The target is the bacterial phage tail tube protein, TTP.

Target sequence: MRDLHNNIHPKRVISPVSVSDNTAQVGQIIDRQGYESLEYIIATGSLADADVTFTVLLEESDDSGMSPASAVDDADLLGTEALAGFQYDDDNKTRKLGYKGNKRYTRLTITPVGNTSAALLCAVAVLGDPANAPTDNPPE

Starting nanobody, numbered sequentially along the chain: QLQLVESGGGLVQAGGSLRLSCTASGSLLYMGWFRQGPGKEREFVAVIRIDKGKTYYVDSVKGRFTISRDNAKNTLYLQMNSLKSEDTAVYYCAAILEERPGRFYWGKGTRVTVSS

In silico complex, binder last:
Amino acid sequence: MRDLHNNIHPKRVISPVSVSDNTAQVGQIIDRQGYESLEYIIATGSLADADVTFTVLLEESDDSGMSPASAVDDADLLGTEALAGFQYDDDNKTRKLGYKGNKRYTRLTITPVGNTSAALLCAVAVLGDPANAPTDNPPE
Amino acid sequence: QLQLVESGGGLVQAGGSLRLSCTASGSLLYMGWFRQGPGKEREFVAVIRIDKGKTYYVDSVKGRFTISRDNAKNTLYLQMNSLKSEDTAVYYCAAILEERPGRFYWGKGTRVTVSS
Repeated sequence: MRDLHNNIHPKRVISPVSVSDNTAQVGQIIDRQGYESLEYIIATGSLADADVTFTVLLEESDDSGMSPASAVDDADLLGTEALAGFQYDDDNKTRKLGYKGNKRYTRLTITPVGNTSAALLCAVAVLGDPANAPTDNPPE
Repeated sequence: QLQLVESGGGLVQAGGSLRLSCTASGSLLYMGWFRQGPGKEREFVAVIRIDKGKTYYVDSVKGRFTISRDNAKNTLYLQMNSLKSEDTAVYYCAAILEERPGRFYWGKGTRVTVSS
């Protein structure tokens, strides 16, 4: 039986942040080398605006700078970008979005729409199925 | 399946005006406009909340651009006045479905070129 602790490598994607406008929150580029699986996790705190929604976009590329980048085809997602999104009444919740494509680099972006008040959010990526276990601790 | 069809792009001199249109079907929460200039990432321009009519703009276009919607025609407009060379971009119509508010759906874009 494989435990999670030795077989996952979490990476920071979007540091915990308070967003009070509609500025897109662009996550750090994730290098998948050495791992066969990738899952993004989003956590929300208080979402104060009564009208805000948050959209999710996952992009992929073989270029380490993501220039160019392409949106991940729906067929290469586990779950959907729509279900990974959240809105004004999704305080204190989690979301997940998996990647099963074949590009080396990925990038998650969370974009507020209709926001005028503080929204608390963060994201991490969980790399799994490592070529070399146990994975590092602390991971970074 | 949501379909977004933009029109109204073209070449215009600095200081001029253009009006972009976008038709969409479906039960929508938000509609709006994004743009992508040469060598730049796609950026937010304006969005309107369909049921309430509230509008949101990026600072660089406030006072020059007006977003509006004709609900009877299911048509979104972007009136662009006092155009500048930095407004040159491909403009994308975007929408968020009421039932699936977690992603944008995009049109194919319409090119706007502002010459000096």

All structures and binding effects here are computed rather than measured, and may be mistaken.

## Trial 1: R49K and Y56V

With R49K and Y56V, the nanobody is predicted to bind more weakly. Lysine keeps the salt bridge to target D51 but loses arginine's hydrogen bond to its backbone. Valine still touches target G114, but gives up tyrosine's hydrogen bond to that backbone and its packing against target T116. New salt bridges from binder K54 to target D49 and D51 apparently do not compensate, and the starting design remains the parent sequence.

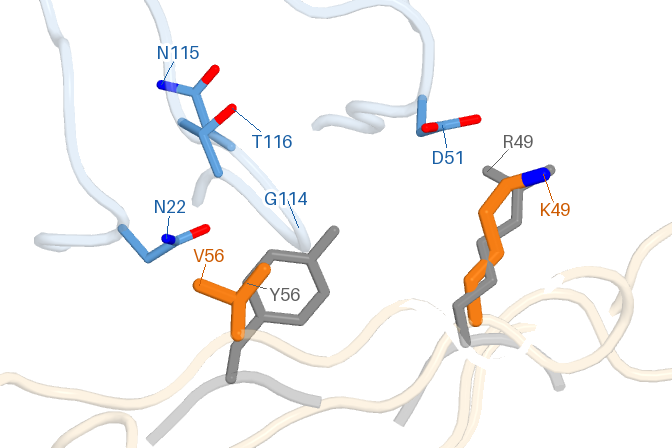
Y56V and R49K near target D51, G114 and T116, with old side chains gray, new ones orange and target residues blue. Throughout, dashed lines are the polar contacts of just the one model drawn; some don't hold up in repeat predictions, and the text doesn't count them.

## Trial 2: I96V

I96V is predicted to bind better and becomes the parent sequence. Isoleucine rests against T55 and V113, both in target strands, whereas valine, one carbon smaller, touches only V113. The smaller branched side chain may sit more comfortably here, although the contacts alone do not explain the gain.

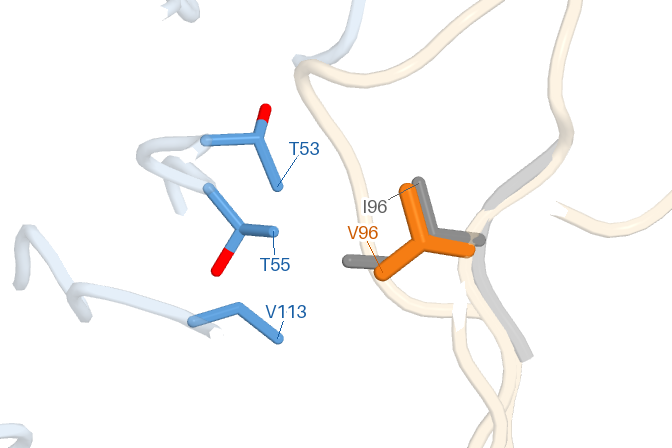
I96V beside target T53, T55 and V113.

## Trial 3: E98Y, E99D and R103K

Together, E98Y, E99D and R103K give tighter predicted binding, and all three are carried forward. Binder positions 98 and 99 make no lasting contact with the target before or after. At 103, lysine preserves the salt bridges to the target's helical D74 and E81 and the contact with A82, but no longer packs against E81. Binder R49 also loses its hydrogen bond to the target D51 backbone. Nothing here accounts for the improvement, and no single mutation can take the credit.

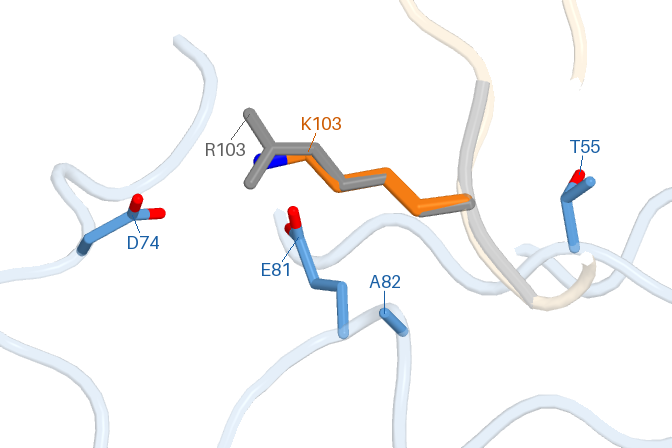
R103K with target D74, E81 and A82.

## Trial 4: K52D and K103R

The variant carrying K52D and K103R is predicted to bind worse and is set aside. Restoring arginine keeps both salt bridges and recovers packing against target E81, while binder P101 picks up target Q87. Aspartate at 52, however, forfeits lysine's salt bridge to target D51. Reversing a charge near that acid is a plausible cause, though the return to arginine may contribute.

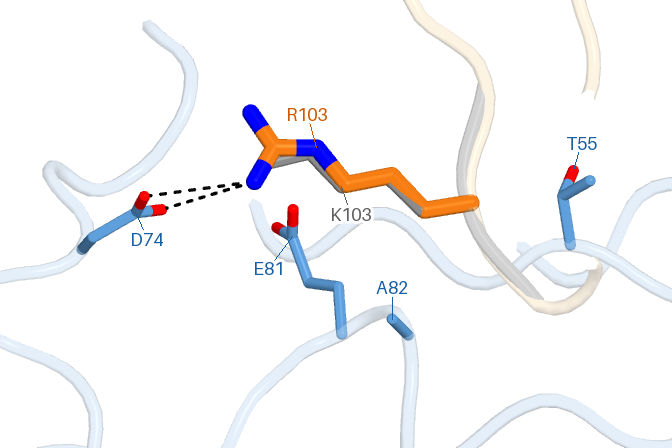
K103R alongside target D74, E81 and A82.

## Trial 5: G102W

G102W is predicted to bind far more weakly. In the parent sequence, the glycine backbone hydrogen bonds to the backbone of V56 in a target strand. With tryptophan, the nanobody cannot be placed reliably on the target. Main-chain pairing requires a close approach, which probably leaves no room for an indole ring.

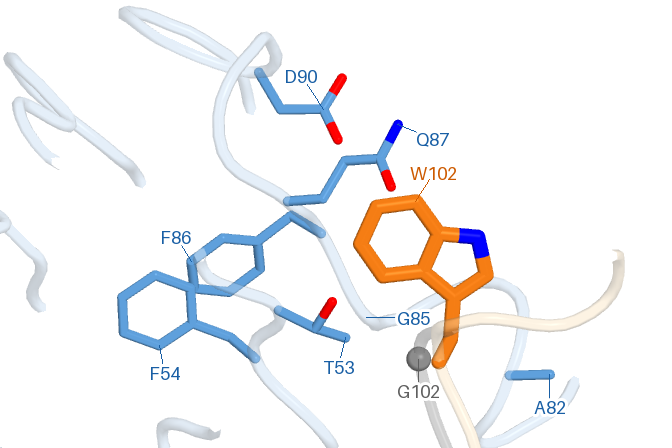
G102W among target T53, F54, A82, G85 and F86.

## Trial 6: L29I, Y30H and V47I

Combining L29I, Y30H and V47I makes predicted binding much worse. In the parent sequence, L29 only grazes target T53, and V47 leans on target V113. Binder Y30 does more, hydrogen bonding to the target D51 backbone while covering T53, V113 and G114. The shorter histidine may be unable to do both jobs, but with three mutations and no trustworthy model of the complex, that remains a guess.

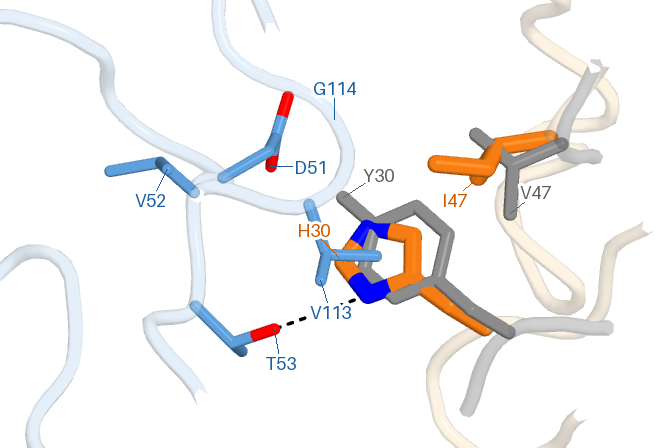
Y30H and V47I near target D51, T53, V113 and G114.

## Trial 7: Y56L

On its own, Y56L is predicted to bind more weakly. Leucine still lies against target G114 and T116 but has no hydroxyl to offer the G114 backbone. Elsewhere, binder K54 gains a salt bridge to target D51, binder E41 loses one to target R107, and binder V47 leaves target V113. Hydrophobic bulk alone seems a poor substitute for tyrosine, whether the ring or the hydroxyl matters more.

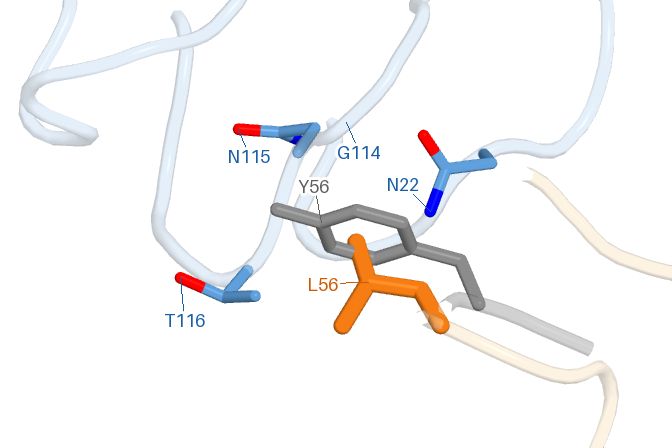
Y56L beside target N22, G114, N115 and T116.

## Trial 8: Y30D, K54R and Y56L

Y30D, K54R and Y56L yield a design predicted to bind far worse, with no dependable bound arrangement. Binder K54 only brushes target T116 in the parent sequence, so the two tyrosines are the likelier losses. Y56L is already unfavorable alone, and Y30D both removes a ring from target T53, V113 and G114 and would put a negative charge near target D51.

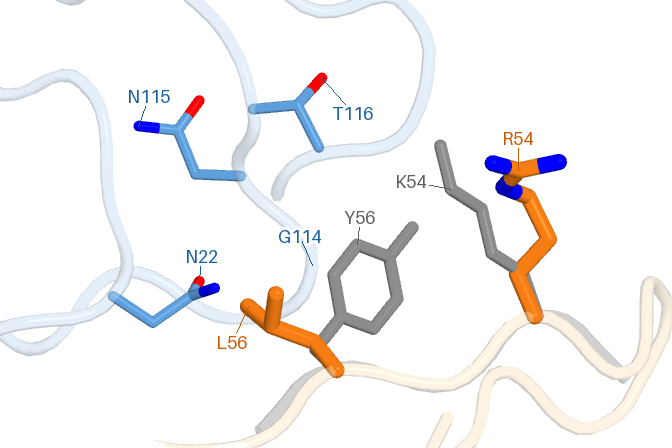
Y56L and K54R, overlaid on the pose of the parent sequence, near target N22, G114 and T116.

## Trial 9: I50V

I50V is predicted to bind about as well as the parent sequence, which stays as it is. Neither isoleucine nor valine makes steady contact with the target, so this small trim presumably leaves the interface undisturbed.

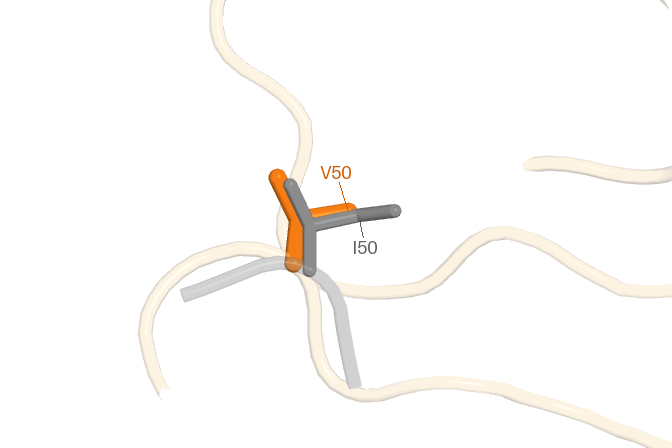
I50V, with no target residue close enough to be drawn.

## Trial 10: Y56L and G102K

Predicted binding is much weaker with Y56L and G102K, and the modelled complex is too uncertain to read. Leucine cannot make tyrosine's hydrogen bond to target G114, and lysine adds a long side chain where the binder backbone pairs with target V56. Since Y56L alone costs less, G102K probably adds substantial damage.

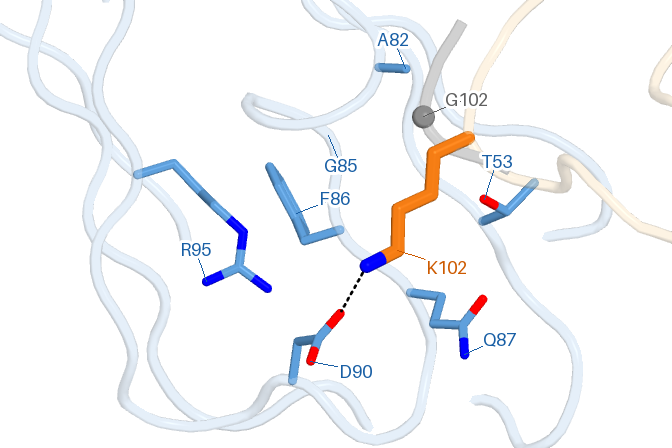
G102K among target T53, A82, G85, Q87 and D90.

## Trial 11: R100I and P101A

The pair R100I and P101A is predicted to bind far worse. The contacts do not show why: isoleucine packs against target A82, which arginine only skims, and alanine retains proline's backbone hydrogen bond to target T53. Proline may hold the binder loop in shape, or arginine's charge may suit this acidic neighborhood, but the trial cannot separate the two.

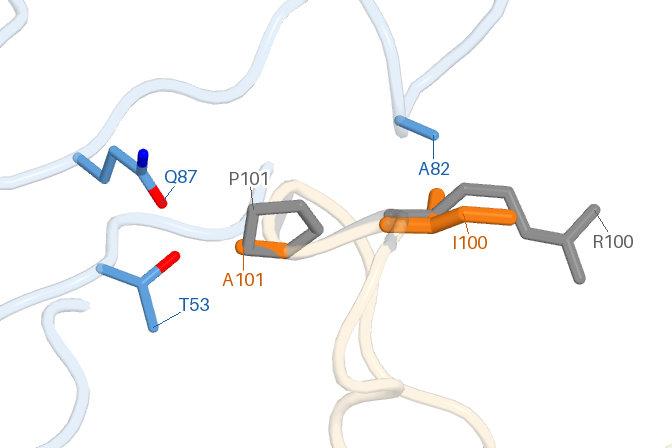
R100I and P101A with target T53, A82 and Q87.

## Trial 12: Y30N, Y56D and R100L

With Y30N, Y56D and R100L, the nanobody is predicted to bind far more weakly and finds no convincing position on the target. In the parent sequence, the tyrosines hydrogen bond to the backbones of target D51 and G114, while R100 lightly touches target A82. Small polar side chains probably cannot replace the reach and packing surface of those rings, although R100L may share the blame.

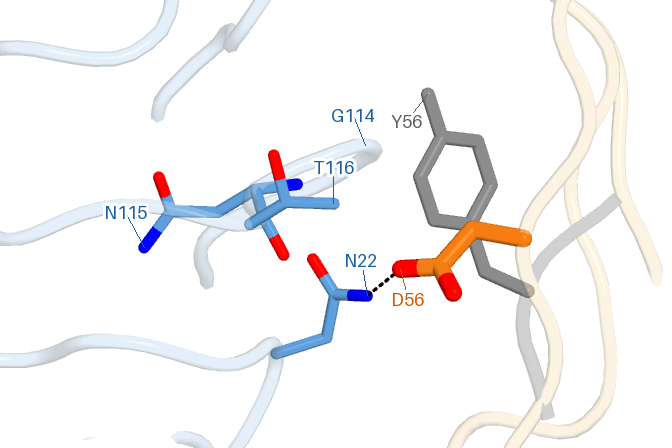
Y56D near target N22, G114, N115 and T116.

## Trial 13: G102A and F104G

G102A with F104G is predicted to bind much worse, and no reliable complex emerges. Binder F104 normally covers target T55, T111 and V113, a strand surface that glycine has no side chain to fill. Alanine, meanwhile, adds a methyl group where G102 pairs with target V56. Either change could be costly.

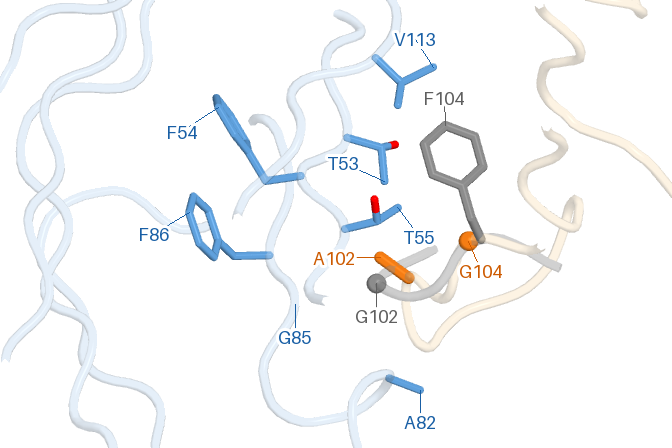
G102A and F104G beside target T53, T55, A82 and V113.

## Trial 14: R49K and F104M

R49K with F104M is predicted to bind far more tightly and becomes the parent sequence. Lysine still touches target D51, without arginine's salt bridge, and methionine keeps target T55 and T111 while releasing V113. Binder P101 gains contact with target Q87. However, the salt bridges from binder E41 to target R107 and binder K52 to target D51 disappear, as does the hydrogen bond from binder Y56 to target G114.

These changes hardly explain so large a gain. Flexible methionine may fit the strand surface better than a rigid ring, but neither mutation is tested alone.

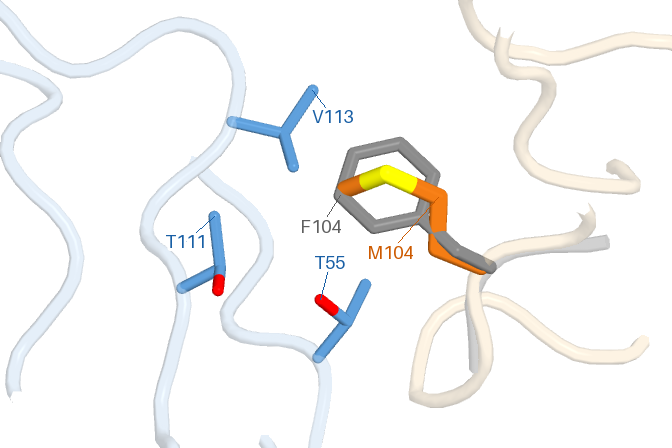
F104M against target T55, T111 and V113.

## Trial 15: G102A

By itself, G102A is predicted to bind far more weakly than the new parent sequence. Alanine touches target A82 and G85, but the backbone hydrogen bond to target V56 is gone, and binder P101 loses target Q87. Even a methyl group appears sufficient to displace the loop or alter its backbone conformation.

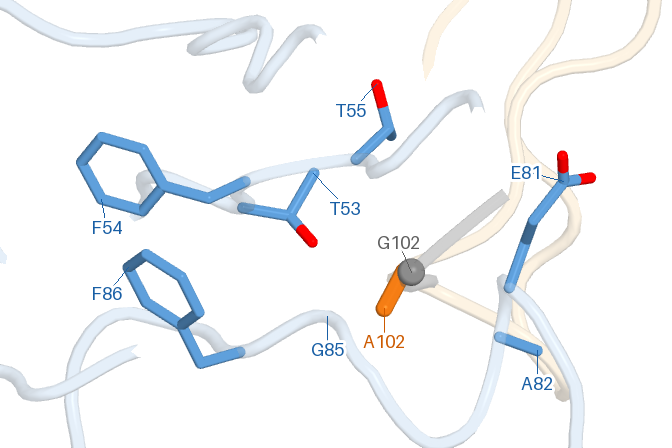
G102A among target T53, T55, A82 and G85.

## Trial 16: L29V, K49V and G102F

The combination of L29V, K49V and G102F is predicted to bind much worse. Neither valine holds a steady contact, so position 29 loses its faint touch on target T53 and Q87, and position 49 leaves target D51. Phenylalanine reaches target T53, A82, G85, F86 and Q87, but the backbone bond to target V56 is lost.

Although binder K52 regains its salt bridge to target D51, binder Y30 loses its hydrogen bond to that residue and its packing against target G114, and binder V96 leaves target V113. The new ring probably makes its contacts by shifting the rest of the interface.

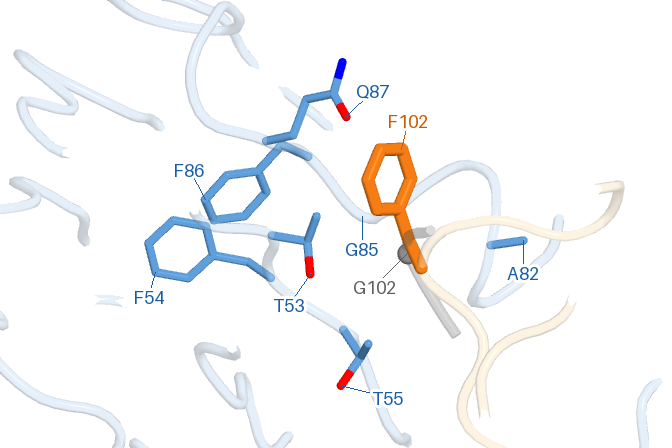
G102F with target T53, A82, G85, F86 and Q87.

## What the predictions favor

The best design comes from trial 14 and is predicted to bind far better than the starting nanobody, with a confidently modelled interface. It carries R49K, I96V, E98Y, E99D, R103K and F104M.

Final sequence: QLQLVESGGGLVQAGGSLRLSCTASGSLLYMGWFRQGPGKEREFVAVIKIDKGKTYYVDSVKGRFTISRDNAKNTLYLQMNSLKSEDTAVYYCAAVLYDRPGKMYWGKGTRVTVSS

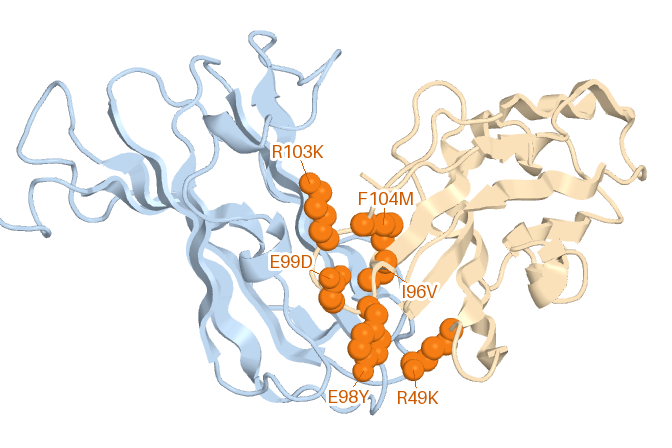
The final complex, with the target pale blue, the binder pale orange and side chains that differ from the start as orange spheres.

Above all, the predictions favor a binder loop that lies close along the target strand, with the backbones of P101 and G102 hydrogen bonding to target T53 and V56. Position 102 calls for glycine, since every replacement tried fares far worse. R100 and P101 are best kept as a pair, and a positive side chain at 103, here lysine, complements target D74 and E81.

The target surface of T55, T111 and V113 suits hydrophobic partners, supplied by binder F34, V47, V96 and M104, while binder F44 rests on target N22. Valine is preferred to isoleucine at 96, and methionine at 104 is favored in combination with lysine at 49, which touches target D51. Tyrosines at binder 30 and 56 suit the target loops around D51 and G114, though only Y56 is tested alone.

The predictions argue against any side chain at 102, against smaller replacements for the two tyrosines and, more tentatively, against acidic residues near target D51. Extra contacts do not appear to make up for losing the backbone pairing.